The starting design was a 70-residue helical minibinder set against a bacterial GIY-YIG domain-containing protein.

Target sequence: MYFIYILQSLKDQRTYVGYTDNVERRLIQHNSGYVRSTKHRIPFKLVFTEEFEIPAEAKRRELYWKSGAGRRQLKEYFDK

Starting binder sequence: QSPEEIRRKGNIIIRIIEERGLDYAAYVVNHLKEALRKGDYKYAEQYTDVLVMMARPAPKAYAEYMREAQ

Predicted complex (target, then binder):
């Protein structure tokens, strides 16, 4: 199984979109400061996951959530 | 949760993490300690939740927290 996950930084309130086969392990890696691209933004909370059987589908969803359309959808979600 | 409950639970998870040497959680422990010192109870509750999730790979620490926090 493959997962897209969306984190929200408690420091800056902005999101991070990632892809993994183990959401719990990856979230702990982020919050432990082991992920260079996010270490300045910890701590994070998990907001959303999507599960996929096929890695290509998870990758397409990662690209969507990183796109302008995905960002607008996330903003609407948080604004509700 | 009342401020008193938030403080109690935050102090429990800090103690457990430090006594059991879960060094990978140190950055978030420091954020929780600062939030408690300032009385920022919304942030303290959120940081506590993050730390409890981070304790799951240490099942004895996690079980100890769940027992004491009730």
């Amino acid at each position: 199984m493959y997962f897209i996950y969306i984190l929200q930084s408690l420091k800056d309130q902005r999101t991070y979109v990632g892809y993994t086969d183990n959401v719990e392990r990856r979230l702990i890696q982020h919050n432990s400061g082991y992920v260079r691209s996010t270490k300045h933004r910890i701590p994070f909370k998990l907001v959303f996951t999507e599960e996929f059987e096929i890695p290509a589908e998870a990758k397409r969803r990662e690209l969507y959530w990183k796109s302008g359309a995905g960002r607008r959808q996330l903003k609407e979600y948080f604004d509700k | 949760q009342s401020p008193e409950e938030i403080r109690r639970k935050g102090n429990i998870i800090i103690r457990i993490i430090e006594e059991r040497g879960l060094d990978y959680a140190a950055y978030v422990v420091n954020h929780l300690k600062e939030a408690l010192r300032k009385g920022d109870y919304k942030y303290a509750e959120q940081y506590t939740d993050v730390l409890v999730m981070m304790a799951r790979p240490a099942p004895k620490a996690y079980a100890e927290y769940m027992r004491e926090a009730q």

All structures and binding outcomes described here were computed, with no affinity measurements behind them. Residues belong to the binder unless identified as the target's.

The binder sat on its second and third helices. From helix 2, Tyr24 lay against target Ile28 and made a backbone hydrogen bond with target Ser32, while Tyr27, Val28 and His31 covered the target loop at Ile42 and Pro43. Along helix 3, Gln46 and Tyr47 met target Leu10, Val50 and Met54 met target Asn31, and Met53 and Pro57 rested on target Ile28. Arg56 formed a salt bridge with target Glu24.

Round 1 suggested that with A63E the binder might well bind the target less avidly. Ala63, in helix 4, had no lasting contact with the target, and the variant could not be placed reliably, so contacts did not explain the decline. The starting design remained the incumbent, the best design so far.

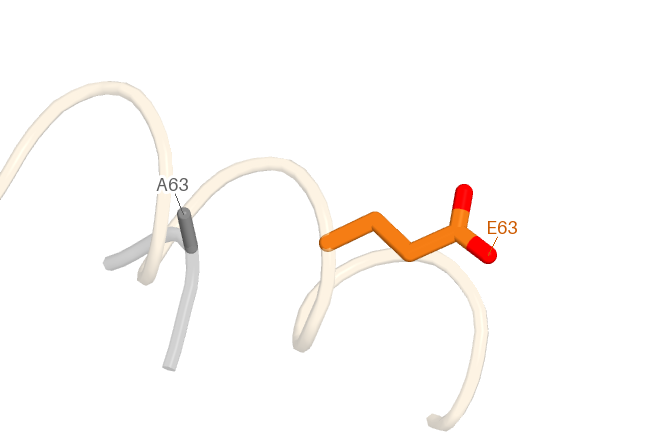
A63E is overlaid on the earlier pose, with the old side chain gray and the new one orange; target residues, blue in close-ups, are too distant to appear. The close-ups each come from a single predicted structure, whose polar contacts are dashed; the text follows the consensus of the predictions, so the two can differ.

In round 2, the combination of Y27P, H31F and Y62H was predicted to bind far better than the incumbent, and all three were carried forward. Phe31 covered target Ile42 and Pro43, where histidine had reached only the proline, while Pro27 largely gave up the tyrosine's contact with target Ile42. Position 62, in helix 4, stayed clear of the target, but nearby Tyr65 gained a hydrogen bond to target Glu24. A nonpolar ring plausibly suited the hydrophobic loop, although no single substitution could be credited.

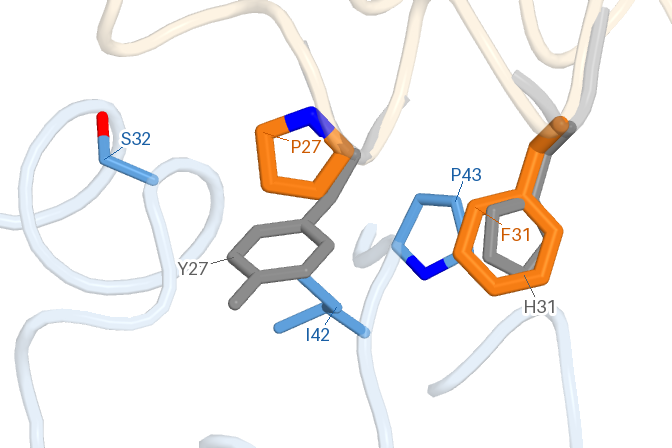
H31F and Y27P are shown with target Ser32, Ile42 and Pro43.

Swapping in V28K in round 3 was expected to leave a much weaker binder. Val28 had nestled against target Asn31 and Pro43, and the lysine variant found no dependable pose. Burying a long, charged side chain there was probably costly.

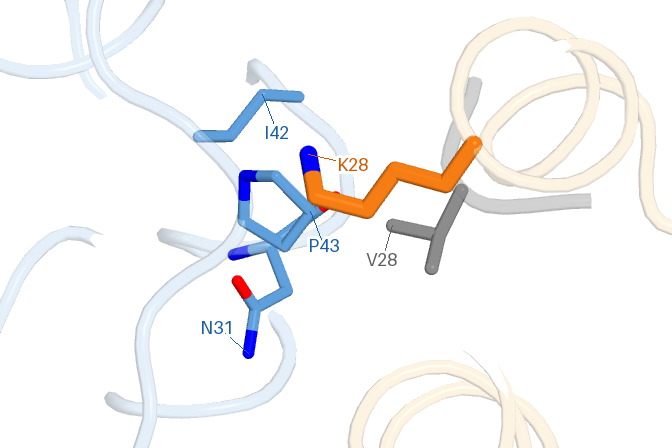
V28K is overlaid on the earlier pose beside target Asn31, Ile42 and Pro43.

Versus the incumbent, the Y47K variant of round 4 was computed to be much the weaker binder. The tyrosine had spanned target Leu10 and Pro43, and without it the binder's placement became uncertain. Lysine presumably could not supply the broad ring face that suited these nonpolar residues.

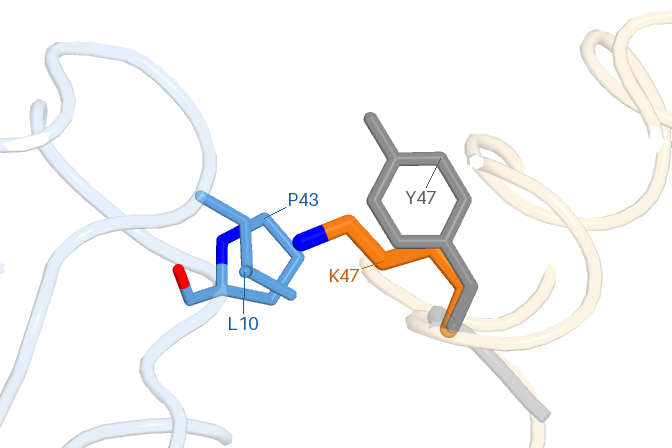
Y47K is overlaid on the earlier pose beside target Leu10 and Pro43.

Grafting V28L, Y65F and E68Q onto the incumbent in round 5 greatly loosened its predicted grip. No reliable complex emerged. Leucine added bulk beside target Asn31 and Pro43, phenylalanine lacked the hydroxyl for bonding to target Glu24, and glutamine removed the charge behind Glu68's salt bridge with target Arg25. Any of these could have contributed.

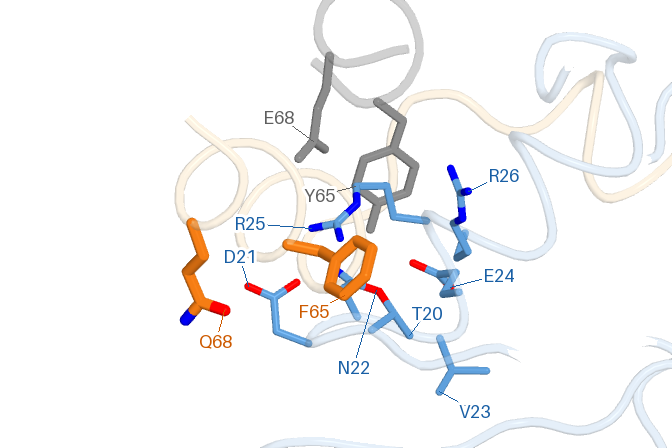
Y65F and E68Q are overlaid on the earlier pose near target residues including Glu24 and Arg25.

Per the model, P57A in round 6 probably enhanced recognition of the target, and it joined the incumbent. Alanine kept the proline's contacts with target Glu24 and Ile28, while Val50 lost touch with target Pro43 and Met54 with target Ser32. The contacts did not explain the gain; alanine may simply have fitted the end of helix 3 more comfortably.

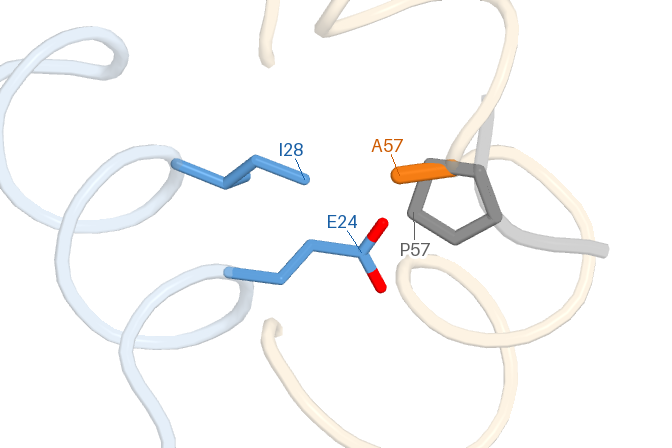
P57A is shown with target Glu24 and Ile28.

With M66V, in round 7, the binder was predicted to bind far less avidly. Met66 had reached from helix 4 to target Ser32 and Tyr34, whereas valine only grazed the latter, and Tyr65 parted from target Glu24. The short, branched side chain apparently lacked the reach to hold this helix in place.

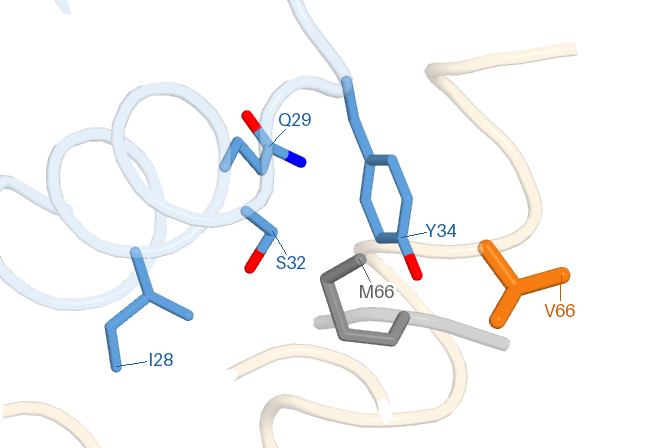
M66V is shown with target Ile28, Gln29, Ser32 and Tyr34.

Relative to the incumbent, A57R in round 8 was expected to bind far worse. Arginine retained the contacts with target Glu24 and Ile28 and added a salt bridge to the glutamate, but Tyr65 lost both its hydrogen bond and its packing there. The new charge pair may have come at the price of crowding out a neighbor.

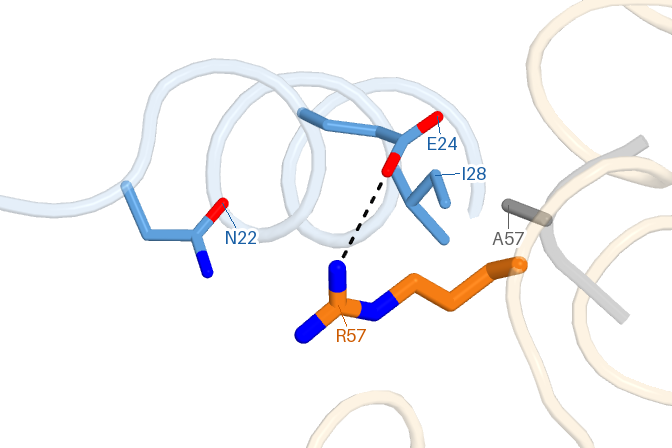
A57R is shown with target Asn22, Glu24 and Ile28.

Round 9 swapped in M54L, leaving a far weaker binder in the prediction. Met54 had lain against target Asn31, and the leucine variant had no well-defined placement. Both side chains are hydrophobic, so the site probably depended on methionine's slender, flexible shape.

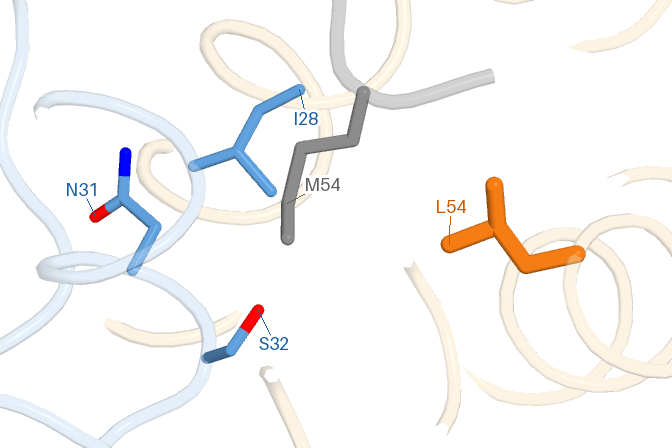
M54L is overlaid on the earlier pose beside target Ile28, Asn31 and Ser32.

Against the incumbent, the round 10 variant with P27S, F31Y and M54H was modelled as much the weaker binder. Its pose was unresolved. Pro27 had only brushed the target, but Phe31 had covered target Ile42 and Pro43, and Met54 had met target Asn31. Added polarity at those two packed positions was a plausible cause, though the effects could not be separated.

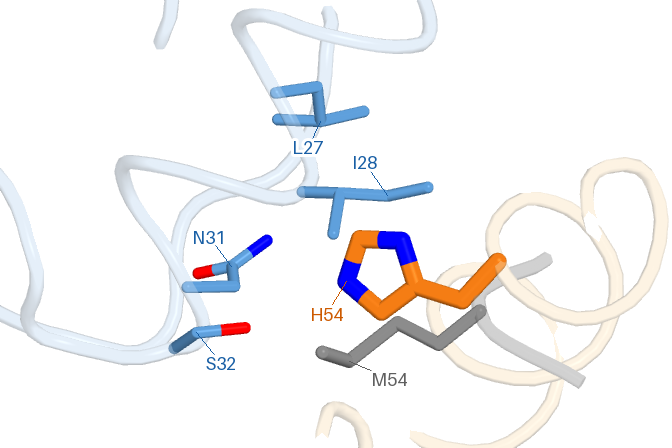
M54H is shown with target Leu27, Ile28, Asn31 and Ser32.

Introducing A61D in round 11 sharply loosened the computed grip on the target. Ala61, in helix 4, had sat at the fringe of target Ile28, and the variant could not be positioned with confidence. Aspartate may have been penalized both for its charge beside a hydrophobic residue and for its poor fit in helices.

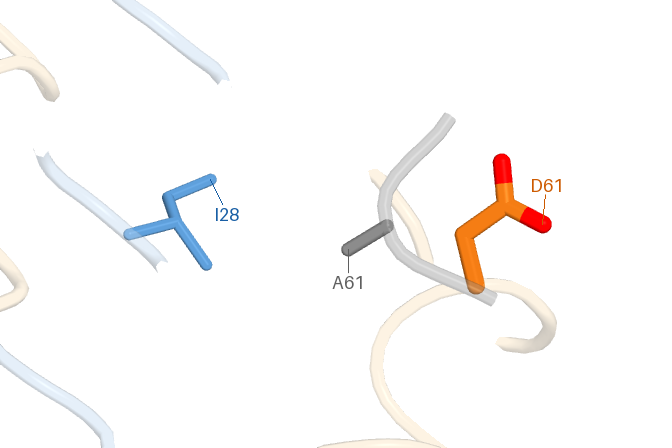
A61D is overlaid on the earlier pose beside target Ile28.

According to the model, Y43K, M54R and Y65F together in round 12 probably impaired recognition severely. Tyr43, in helix 3, had only skimmed target Leu10 and Gln13, whereas Met54 had pressed against target Asn31 and Tyr65 had bonded to target Glu24. No convincing pose remained. A bulky charge at position 54 was one likely liability, given that even leucine had been poorly tolerated.

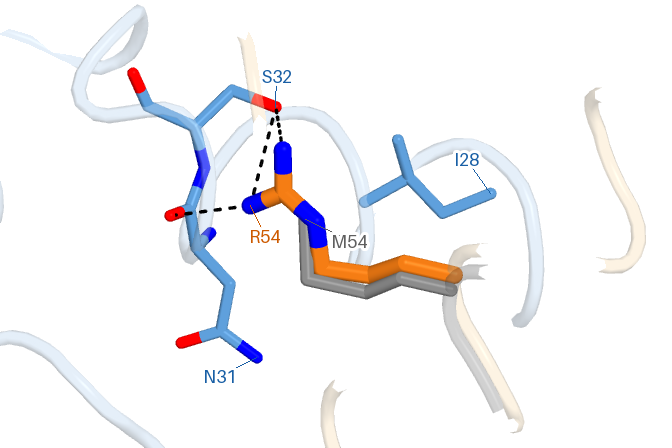
M54R is shown with target Ile28, Asn31 and Ser32.

With A57W, in round 13, the binder was expected to hold the target much less avidly. Tryptophan touched target Glu24 and Ile28 as alanine had, but Tyr65 again separated from the glutamate. The parallel with arginine suggested that size, more than charge, was the difficulty at position 57.

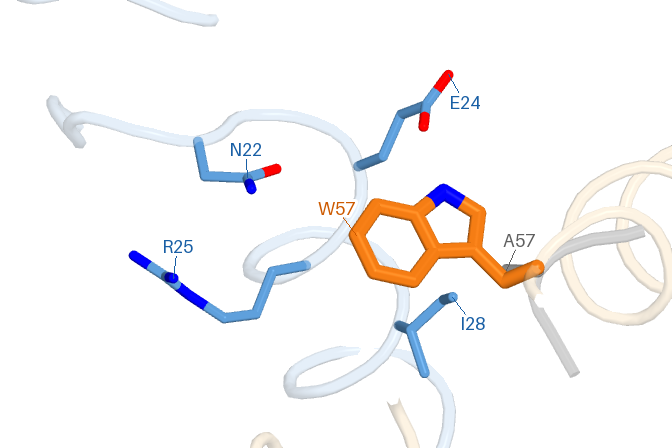
A57W is shown with target Asn22, Glu24, Arg25 and Ile28.

Round 14 combined Q46K, A57G and M66I, and predicted binding was far worse than the incumbent's. The replaced residues had contacted the target at Leu10, at Glu24 and Ile28, and at Ser32 and Tyr34, respectively; the variant gave no trustworthy arrangement. Glycine may have destabilized helix 3, and isoleucine branches near the backbone like the valine tried at position 66, but neither effect was isolated.

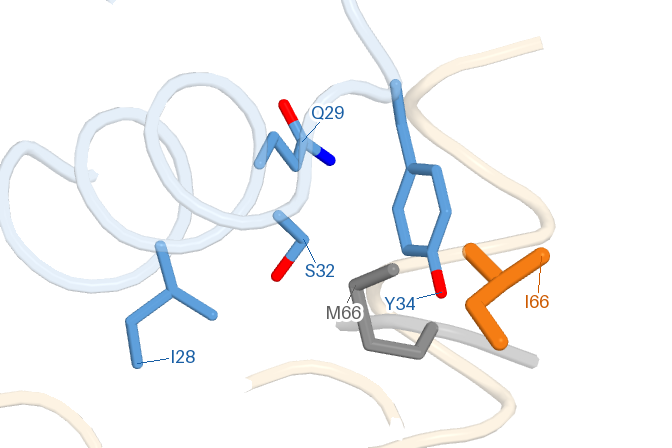
M66I is shown with target Ile28, Gln29, Ser32 and Tyr34.

Swapping in V28P, K60Y and Y65F in round 15 yielded a much weaker modelled binder. Pro28 kept the valine's contact with target Asn31 but not target Pro43, and Tyr60, in helix 4, lost the lysine's marginal contact with target Glu24. Phe65 stayed on target Arg25 and Ile28, yet both it and Ala57 let go of target Glu24. Contacts thus thinned in two regions, either of which might have mattered.

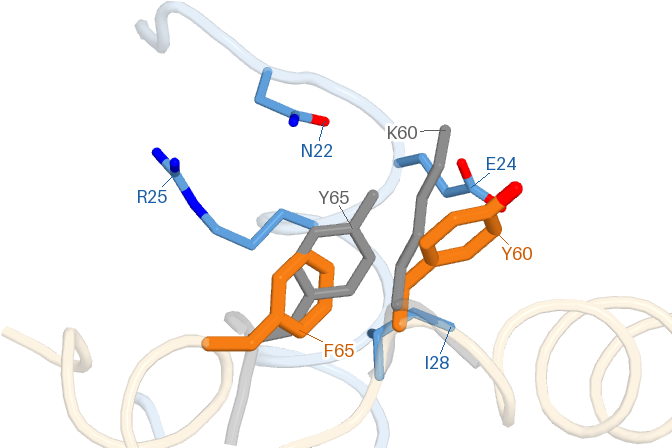
Y65F and K60Y are shown with target Asn22, Glu24, Arg25 and Ile28.

Versus the incumbent, the F31Y, A61L and Y65F variant of round 16 was predicted to be the weaker binder by far. Tyr31 preserved the contacts with target Ile42 and Pro43, and Leu61 reached beyond the alanine to lie on target Arg25 and Ile28. Phe65, however, left the tyrosine's site for target Tyr34, which Met66 no longer contacted. The leucine may have displaced the ring and shifted helix 4.

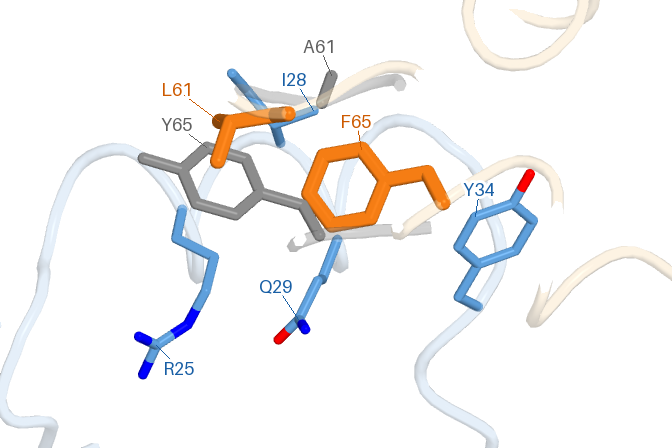
Y65F and A61L are shown with target Arg25, Ile28, Gln29 and Tyr34, with the old binder overlaid on the new pose.

Grafting Y43F, A57V and M66A onto the incumbent in round 17 greatly weakened its expected grip. Phe43 remained peripheral, Val57 kept the contacts with target Glu24 and Ile28, and Ala66 held target Tyr34 but not target Ser32. Tyr24 gained target Tyr34, while Tyr65 detached from target Glu24, as it had when position 57 was enlarged or position 66 shortened alone.

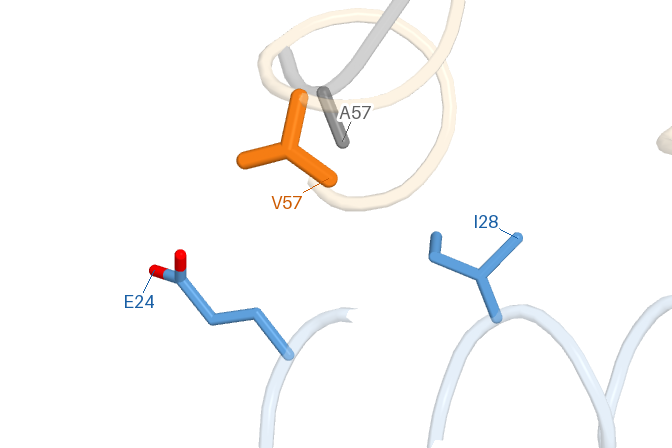
A57V is shown with target Glu24 and Ile28.

Per the model, R20Y in round 18 probably enhanced recognition, and the variant became the incumbent. Neither arginine nor tyrosine at this helix 1 position made a persistent target contact, so the effect was presumably indirect. Tyr24 gained packing against target Tyr34, Met54 against target Ser32, and Arg56 against target Glu24. Meanwhile Ala57 lost its contacts and Tyr65 its hydrogen bond to target Glu24, suggesting that this bond was dispensable and that its loss alone did not explain the earlier declines.

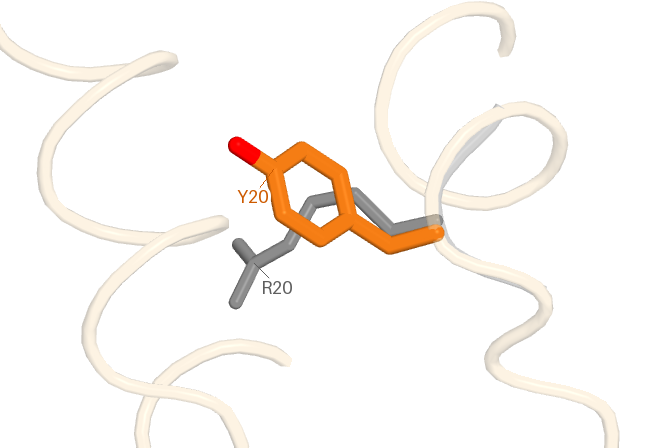
R20Y is shown with no target residue near enough to be drawn.

The round 18 design was the best overall. It carried R20Y, Y27P, H31F, P57A and Y62H, had a confidently modelled interface, and was predicted to bind far better than the starting design.

Final binder sequence: QSPEEIRRKGNIIIRIIEEYGLDYAAPVVNFLKEALRKGDYKYAEQYTDVLVMMARAAPKAHAEYMREAQ

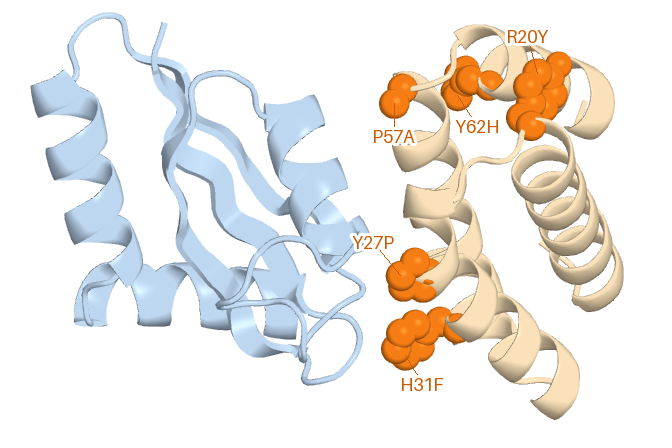
The final complex is shown with the target pale blue, the binder pale orange and side chains that differ from the start as orange spheres.

The predictions favored a largely hydrophobic face on helices 2 and 3. Val28, Phe31, Tyr47 and Val50 supplied compact nonpolar side chains and aromatic rings for the target patch of Leu10, Ile42 and Pro43, with Gln46 alongside. Aromatic Tyr24 and the flexible Met53 and Met54 covered the target helix around Ile28, Asn31 and Ser32, and Arg56 offered a positive charge to target Glu24. Around this core, the preferred choices were a small alanine at 57, a long methionine at 66 and, away from the interface, tyrosine at 20. Every variant with Y65F fared poorly, although that substitution was never tested alone.

The predictions disfavored charges at positions 28, 47 and 61, branched replacements for Met54 or Met66, and bulk at 57, even when it added a salt bridge.